# Reshaping a minibinder against ribosomal protein bL25

The surface this binder covers is a stretch of beta sheet, the loops around it and a neighbouring helix rich in lysine and arginine. It belongs to the large ribosomal subunit protein bL25 of Gammaproteobacteria, and the binder is a helical miniprotein of 67 residues.

Target sequence: MSKETFKIEASVRDDLGKGASRRLRREGNVPAIVYGGKKAPVSLTINHNELLKHLDHEAFFSHILELNVDGETDEVVLRDLHRHPYKNTVVLHADFQRITRGQKMRMNVPLHFENREESKGAKAGGVVSVIHNEVEIECLPRQLPEYLTIDLADLDVNESIHLSEIKLPEGISIPELALGEEHDVAVVAIHPPKVEKEEEPEEAEEPEAAGGEEEKGEEES

Starting binder: DEIFLKLLSKKQQKQLLELAKQTIGTTQETVKIIEKNTKNEEIIQEAYNIARIILRIATMIQIIIDQ

Predicted starting complex, target first:
């Protein structure tokens, strides 16, 4: 049984064949490009609905994928996904990059925030604000994690966790940190709650004096 | 992209769609010619990078017009 999350069927989008763009529209297909791996880039056609099934899985965006192009299989990663700006379920284009084993690659991986409700800040009534939900890492393909975990248990109100504080498995680095200390941005923070003035008597002064019905003596909620 | 469509007539959109299709085909053929006529890996990789960009742009033009 194939795992639709990690296997993609594609065909070469024949630019020398007339009608390729019409076939795309009529067949419910998505144009894509595969590049890298010391091979020429190839324009592809992928079934839109099958791609959507994969996109429901977070792992699709952080895994090495098997791309089958007319019987030839490559290991690839999803590099870019262009969605319709108003129709979130419509994919306009996808970019895949072939990977090379033994060569470091860069990949955006999701951040999973654990112990949000058990954090010191959240217990104190603070609001957890996720600033970035993914981070770009550099690693060998075999070392690519599905996600990185950030533990919020010890994070208090008015505190934040920065890129440099993310626990990285062996062999994984964050290239953004190499650019300087100003690039060590926060990825999550806990803010104090906004205090609303609840002590004013509400409903006190905008009674309706409609000439009709008054409150009926119904039990109120 | 919405502005792009508003500036073009239906005939102009059809012409641009055809040109994008031709550009995709021409780019792929150009890469094949370069691959056959040089063994310089640096030149081949530059051709691949340029082809990727051109293919992406031409494809996006098709997508925008066909929306």
């Amino acid at each position: 049984m194939s795992k639709e999350t990690f296997k993609i069927e594609a065909s070469v989008r024949d630019d020398l064949g007339k009608g390729a763009s019409r076939r795309l529209r009529r067949e419910g297909n998505v144009p894509a490009i595969v590049y890298g791996g010391k091979k020429a880039p190839v324009s592809l056609t992928i079934n839109h609905n099958e791609l959507l099934k994969h996109l429901d899985h977070e792992a699709f965006f952080s895994h090495i994928l098997e791309l089958n192009v007319d019987g030839e299989t490559d290991e690839v990663v999803l590099r870019d996904l262009h969605r319709h700006p108003y129709k979130n379920t419509v994919v306009l284009h996808a970019d895949f990059q072939r990977i090379t084993r033994g060569q470091k690659m860069r990949m955006n991986v999701p951040l999973h925030f654990e112990n949000r409700e058990e954090s010191k800040g959240a217990k104190a009534g603070g609001v957890v604000s996720v600033i970035h939900n993914e981070v770009e890492i550099e690693c060998l393909p075999r070392q690519l994690p599905e996600y990185l975990t950030i533990d919020l248990a010890d994070l208090d109100v008015n505190e934040s966790i920065h890129l440099s504080e993310i626990k990285l498995p062996e062999g994984i680095s964050i290239p953004e940190l190499a650019l300087g200390e100003e690039h060590d941005v926060a990825v999550v923070a806990i803010h104090p709650p906004k205090v609303e003035k609840e002590e004013e008597p509400e409903e006190a002064e905008e009674p309706e004096a409609a000439g009709g019905e008054e409150e009926k003596g119904e039990e109120e909620s | 992209d919405e502005i792009f469509l508003k500036l073009l007539s239906k005939k102009q959109q059809k012409q641009l769609l055809e040109l994008a299709k031709q550009t995709i085909g021409t780019t792929q053929e150009t890469v094949k010619i370069i691959e056959k006529n040089t063994k310089n890996e640096e030149i081949i990789q530059e051709a691949y990078n340029i082809a990727r960009i051109i293919l992406r742009i031409a494809t996006m033009i098709q997508i925008i017009i066909d929306q």

All structures and changes in binding described here are computed predictions, with nothing measured in a laboratory. Each trial makes one substitution in the best design so far, and it is carried forward only if the variant ranks higher.

## Helices 2 and 3 beside the target's loops

Problem: How would Y48V change the binder's engagement with the target?

Solution: It is predicted to weaken engagement, so the tyrosine stays. From helix 3, binder Tyr48 lies along the target loop of Lys38, Lys39, Ala40 and Pro41. The valine variant cannot be placed reliably on the target, which suggests that a short, branched side chain covers too little of this loop.

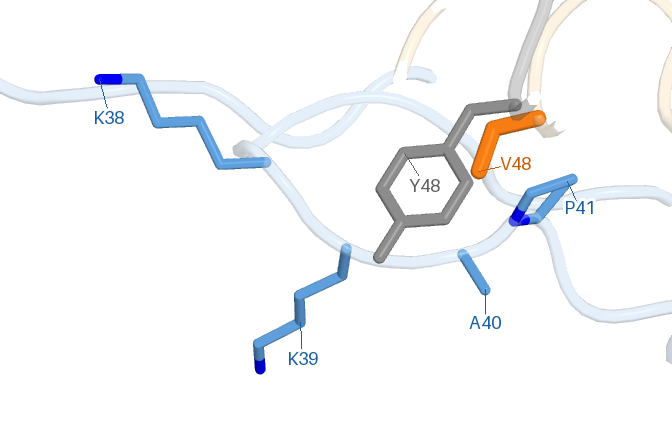
Y48V laid onto the earlier design's pose, with the old side chain gray, the new one orange and target Lys38, Lys39, Ala40 and Pro41 blue. Throughout, dashed lines are the polar contacts of just the one model drawn; the text counts only contacts that most of the models share.

Problem: Is binding lost with K14D?

Solution: No, a gain is predicted, and K14D is carried forward. Binder Lys14, in helix 2, has no lasting contact, whereas aspartate rests against target Lys18 and forms a salt bridge with it. Binder Asp66 also gains contact with target Gly19. Reversing the charge probably suits this basic patch.

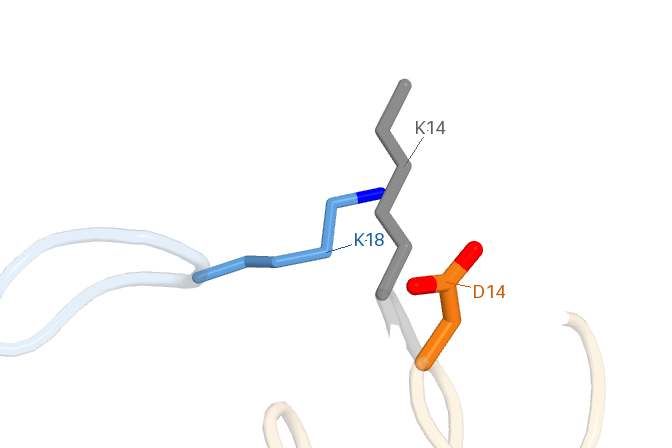
K14D beside target Lys18.

Problem: How does G25K rate as a change to binding?

Solution: Neutral, by prediction, and it is set aside. Lysine reaches from helix 2 to target Leu16, where glycine makes no stable contact, but binder Lys21 loses its contact with target Gly17. The gain and loss may cancel.

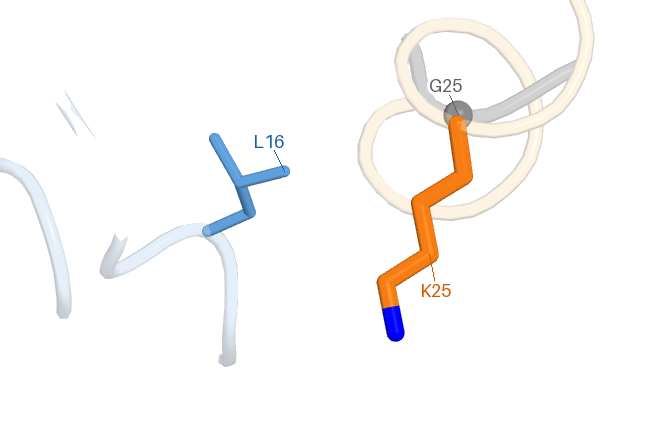
G25K beside target Leu16.

Problem: Is the Q45E variant a stronger binder?

Solution: No, it is expected to bind about as well. Binder Gln45, in helix 3, leans on target Lys38, while glutamate only grazes it. The opposite charges form no salt bridge in the model, and glutamine stays.

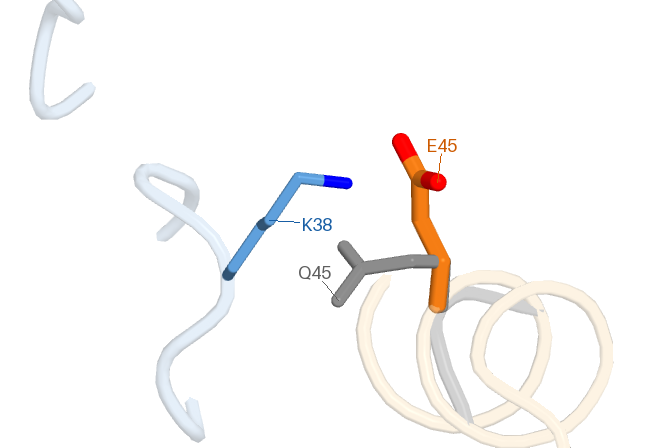
Q45E with target Lys38.

## Helix 3 and the binder's tail

Problem: Could you check whether R52Y binds better than the best design so far?

Solution: Yes, it is the better binder in the prediction, and R52Y is kept. Binder Arg52 lies against target Tyr35 and Pro41. Tyrosine retains both, adds target Ile33 and Asp95, and makes a hydrogen bond to that aspartate, although binder Leu55 loses touch with Ile33. A ring tipped with a hydroxyl seems to suit this hydrophobic patch with its acidic edge.

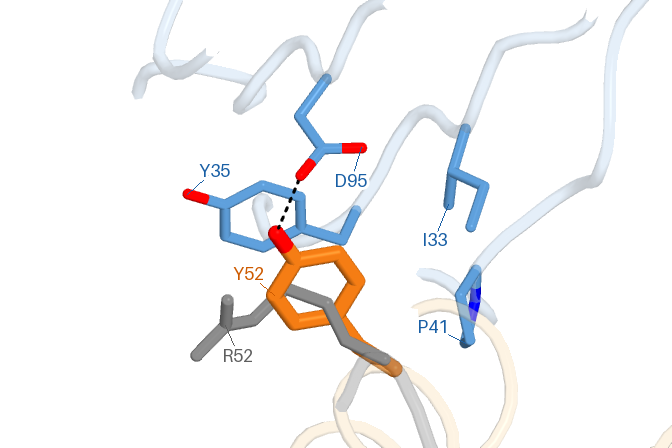
R52Y with target Ile33, Tyr35, Pro41 and Asp95.

Problem: What would Q67D do to engagement with the target?

Solution: It leaves predicted engagement essentially unchanged. The binder's terminal Gln67 brushes target Arg22, Arg25, His84 and Leu92, while aspartate forms a salt bridge with Arg25. An ion pair at a potentially mobile chain end may be worth little, and glutamine is retained.

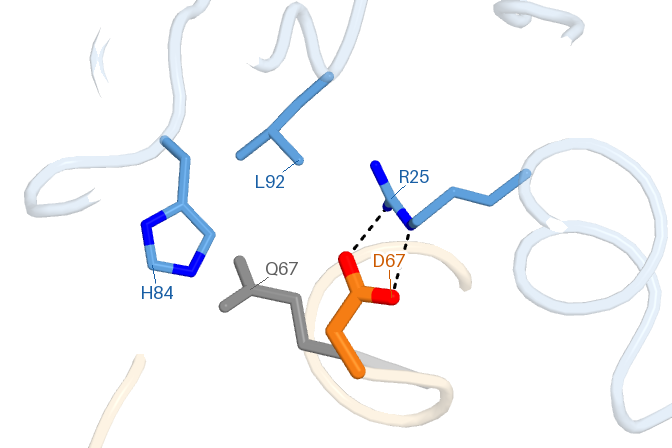
Q67D with target Arg25, His84 and Leu92.

Problem: Is binding lost with Q62M?

Solution: Yes, predicted binding declines, so glutamine stays. Binder Gln62 makes a hydrogen bond to the backbone of target Leu16. Methionine touches that leucine without the bond, and binder Asp66 also loses its hydrogen bond to target Ser21. Nonpolar contact appears to be a poor replacement for these polar links.

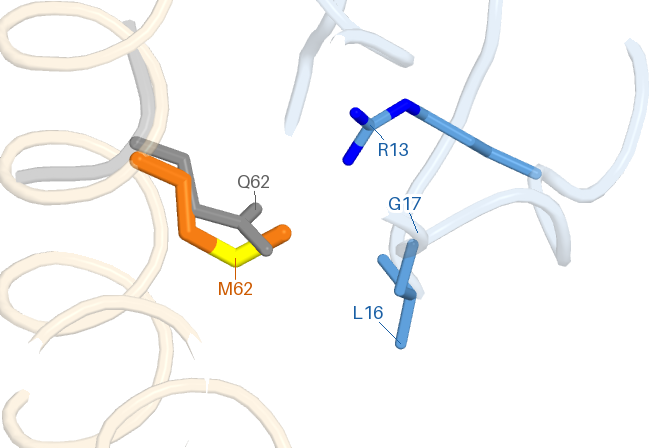
Q62M with target Arg13, Leu16 and Gly17.

## The target's basic helix and the loops at the rim

Problem: How does K21G rate as a modification?

Solution: Beneficial to predicted binding, and it joins the best design so far. Binder Lys21, in helix 2, rests on target Leu16 and Gly17, whereas glycine hardly reaches Leu16. Elsewhere, binder Asp66 gains packing and a salt bridge with target Arg22. Removing a long, positive side chain may let the binder settle more favorably against the basic helix.

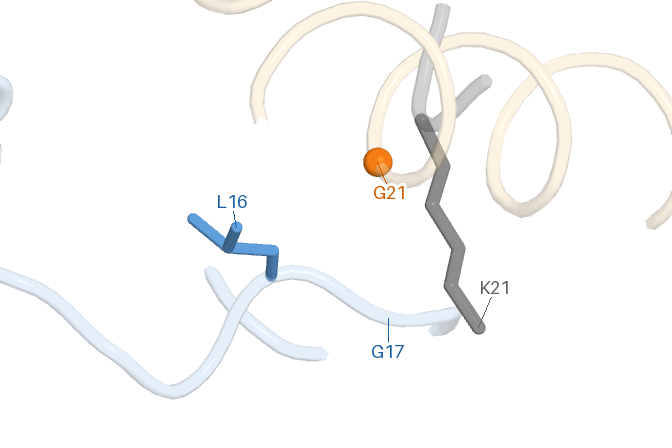
K21G beside target Leu16 and Gly17.

Problem: Is the I65D variant a stronger binder?

Solution: No, its modelled binding is about the same, and isoleucine stays. Binder Ile65, late in helix 3, only skims target Arg22. Aspartate engages that arginine through packing, a salt bridge and a backbone hydrogen bond, and binder Asp66 gains contacts with target Ser21 and Arg25. However, binder Ile63 leaves target Pro31 and His93, and binder Gln62 loses a backbone hydrogen bond to Ser21. One part of the interface apparently gains at another's expense.

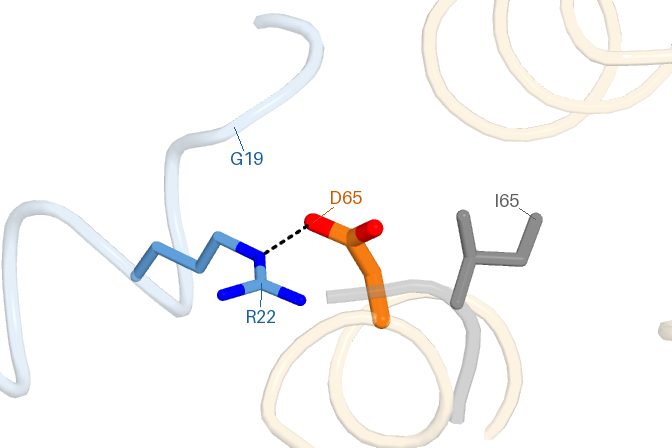
I65D with target Gly19 and Arg22.

Problem: With glycine now at binder position 21, does G25K improve on the best design so far?

Solution: No, the two are predicted to be on par, so binder Gly25 remains. Glycine and lysine alike make only glancing contact with target Leu16, and binder Asp66 loses a backbone hydrogen bond to target Arg25. The longer side chain finds no firm partner.

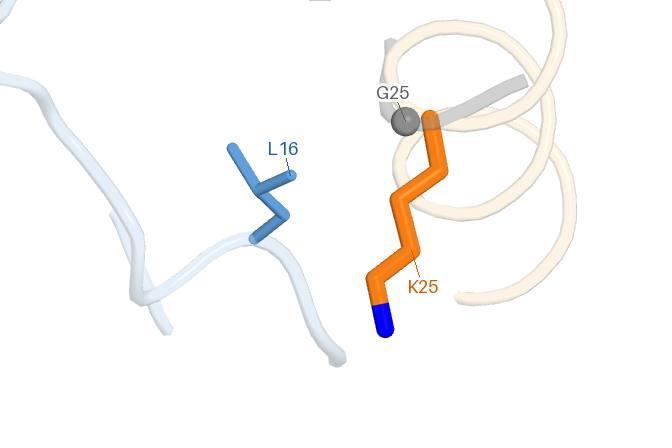
G25K shown with target Leu16.

Problem: How would E18S change the binder's engagement?

Solution: Computed engagement stays about level, and glutamate is retained. Neither residue holds a steady contact with the target from this helix 2 position, which probably explains the indifference.

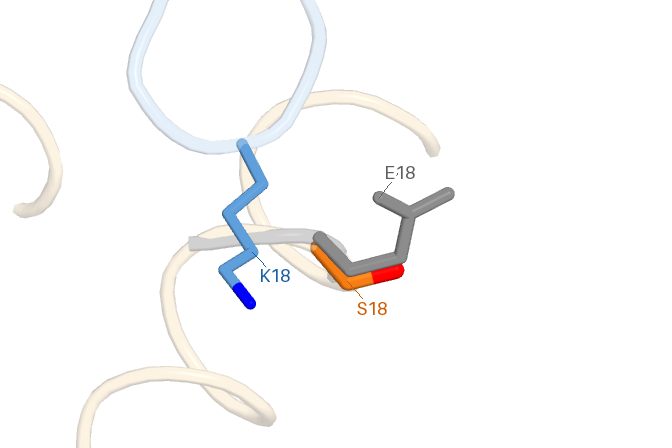
E18S with target Lys18.

Problem: Is binding lost with V31L?

Solution: No, it is predicted to be preserved. Binder Val31, in helix 2, is just within reach of target Ala40, and the longer leucine meets target Pro41. Helix 3 already covers that proline, so further contact may add little. Valine stays.

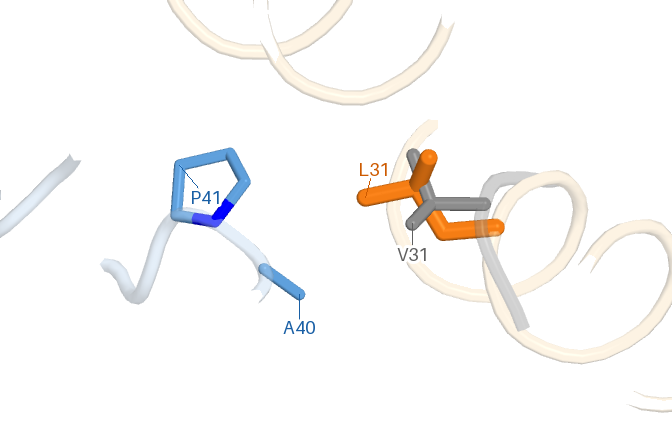
V31L with target Ala40 and Pro41.

Problem: How does L17N rate as a change to binding?

Solution: Most likely neutral, according to the prediction, and leucine is kept. Both side chains lie against target Lys18 from helix 2. With asparagine, binder Glu18 and Gln62 gain hydrogen bonds to the backbone of target Lys18 and Gly17, respectively. The contacts do not explain why these bring no advantage.

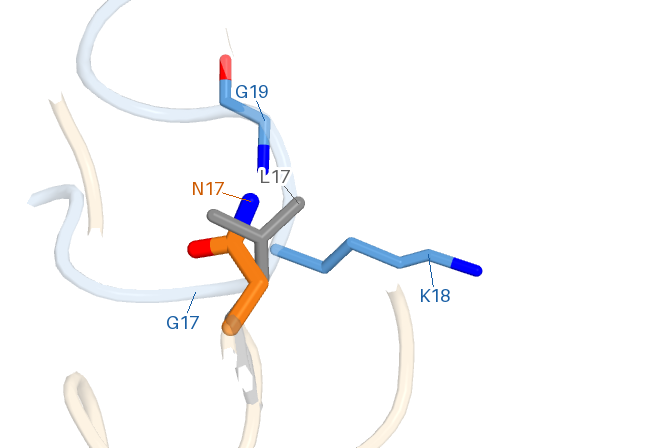
L17N with target Gly17, Lys18 and Gly19.

Problem: Is the D66I variant a stronger binder?

Solution: Yes, it is predicted to be stronger, and D66I is carried forward. At the end of helix 3, binder Asp66 has a hydrogen bond to target Ser21, packing and a salt bridge with Arg22, and a backbone hydrogen bond to Arg25. Isoleucine simply nestles against Ser21 and Arg22, and binder Gln62 loses its backbone bond to Ser21.

Meanwhile, binder Asp14 gains a salt bridge with target Arg22, binder Leu17 meets the same arginine, and binder Glu18 makes a hydrogen bond to the backbone of target Lys18. Isoleucine may free Arg22 to pair with helix 2, so that both binder helices hold it.

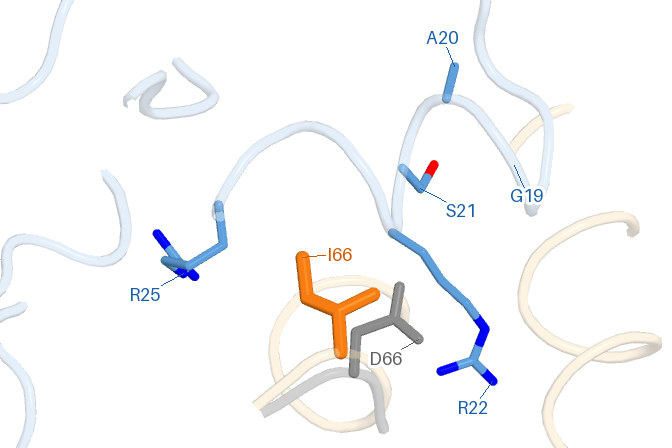
D66I with target Gly19, Ala20, Ser21, Arg22 and Arg25.

## The contact faces of helices 2 and 3

Problem: Could you check whether Y48F makes a better binder than the best design so far?

Solution: The two are on par in predicted binding, and tyrosine stays. Phenylalanine covers the same target loop, Lys38 through Pro41. Taken with the valine trial, this suggests that the aromatic ring matters and the hydroxyl is dispensable.

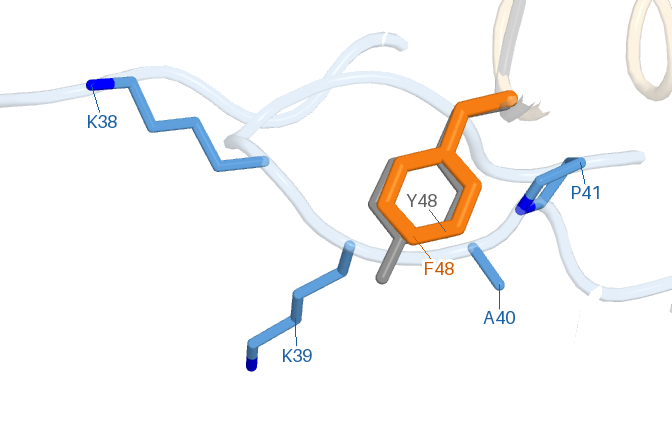
Y48F with target Lys38, Lys39, Ala40 and Pro41.

Problem: How would L17P change engagement with the target?

Solution: It weakens modelled engagement and is dropped. Binder Leu17 sits against target Lys18 and Arg22, and proline keeps neither contact. The salt bridge from binder Asp14 to target Arg22 also goes, as does the hydrogen bond from binder Gln62 to target Ser21. Since asparagine is tolerated here in an earlier design, the likely cause is proline distorting helix 2, as it lacks the backbone hydrogen that helices rely on.

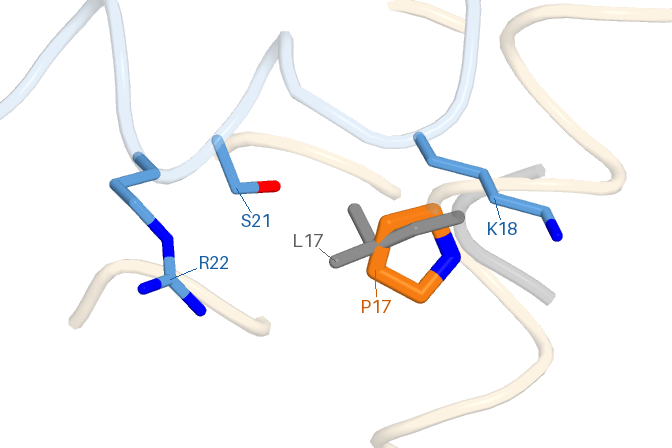
L17P with target Lys18, Ser21 and Arg22.

Problem: Is binding lost with R56K?

Solution: No, it is expected to hold at about the same level. Like binder Arg56, lysine reaches from helix 3 to form salt bridges with target Asp80 and Asp95, and it also rests against Asp95. Either long, positive side chain seems to satisfy this acidic pair. Arginine stays.

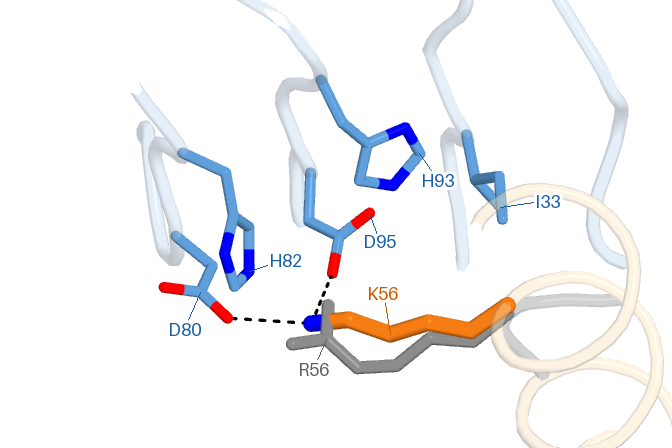
R56K with target Ile33, Asp80, His82, His93 and Asp95.

## The whole interface

The best design overall carries K14D/K21G/R52Y/D66I, and its predicted binding is far better than that of the start, with a confidently modelled interface.

Final binder: DEIFLKLLSKKQQDQLLELAGQTIGTTQETVKIIEKNTKNEEIIQEAYNIAYIILRIATMIQIIIIQ

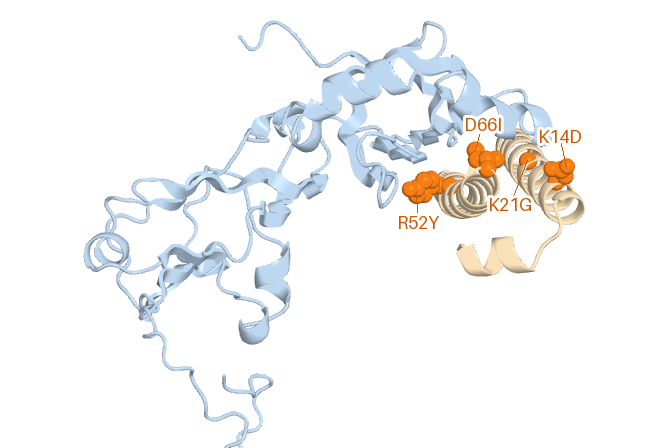
The final complex, with the target pale blue, the binder pale orange and the side chains that differ from the start as orange spheres.

On binder helix 3, the predictions favor an aromatic ring at position 48 for the target's Lys38 to Pro41 loop, tyrosine at 52 for target Ile33, Tyr35 and Asp95, and arginine or lysine at 56 for target Asp80 and Asp95. They also favor a hydrogen-bonding glutamine at 62 and isoleucine over aspartate at 66. Binder Thr59, Met60 and Ile63 cover more of the sheet, though no trial tests them.

On helix 2, facing the target's basic helix and adjoining loop, they favor aspartate at 14 and glycine at 21 over lysine, with a residue at 17 that keeps contact with target Lys18. They argue against valine at 48, methionine at 62 and proline at 17. Extra acids at 45, 65 or 67 bring no predicted gain, even where they form a salt bridge, so each new contact is best judged together with what changes elsewhere in the interface.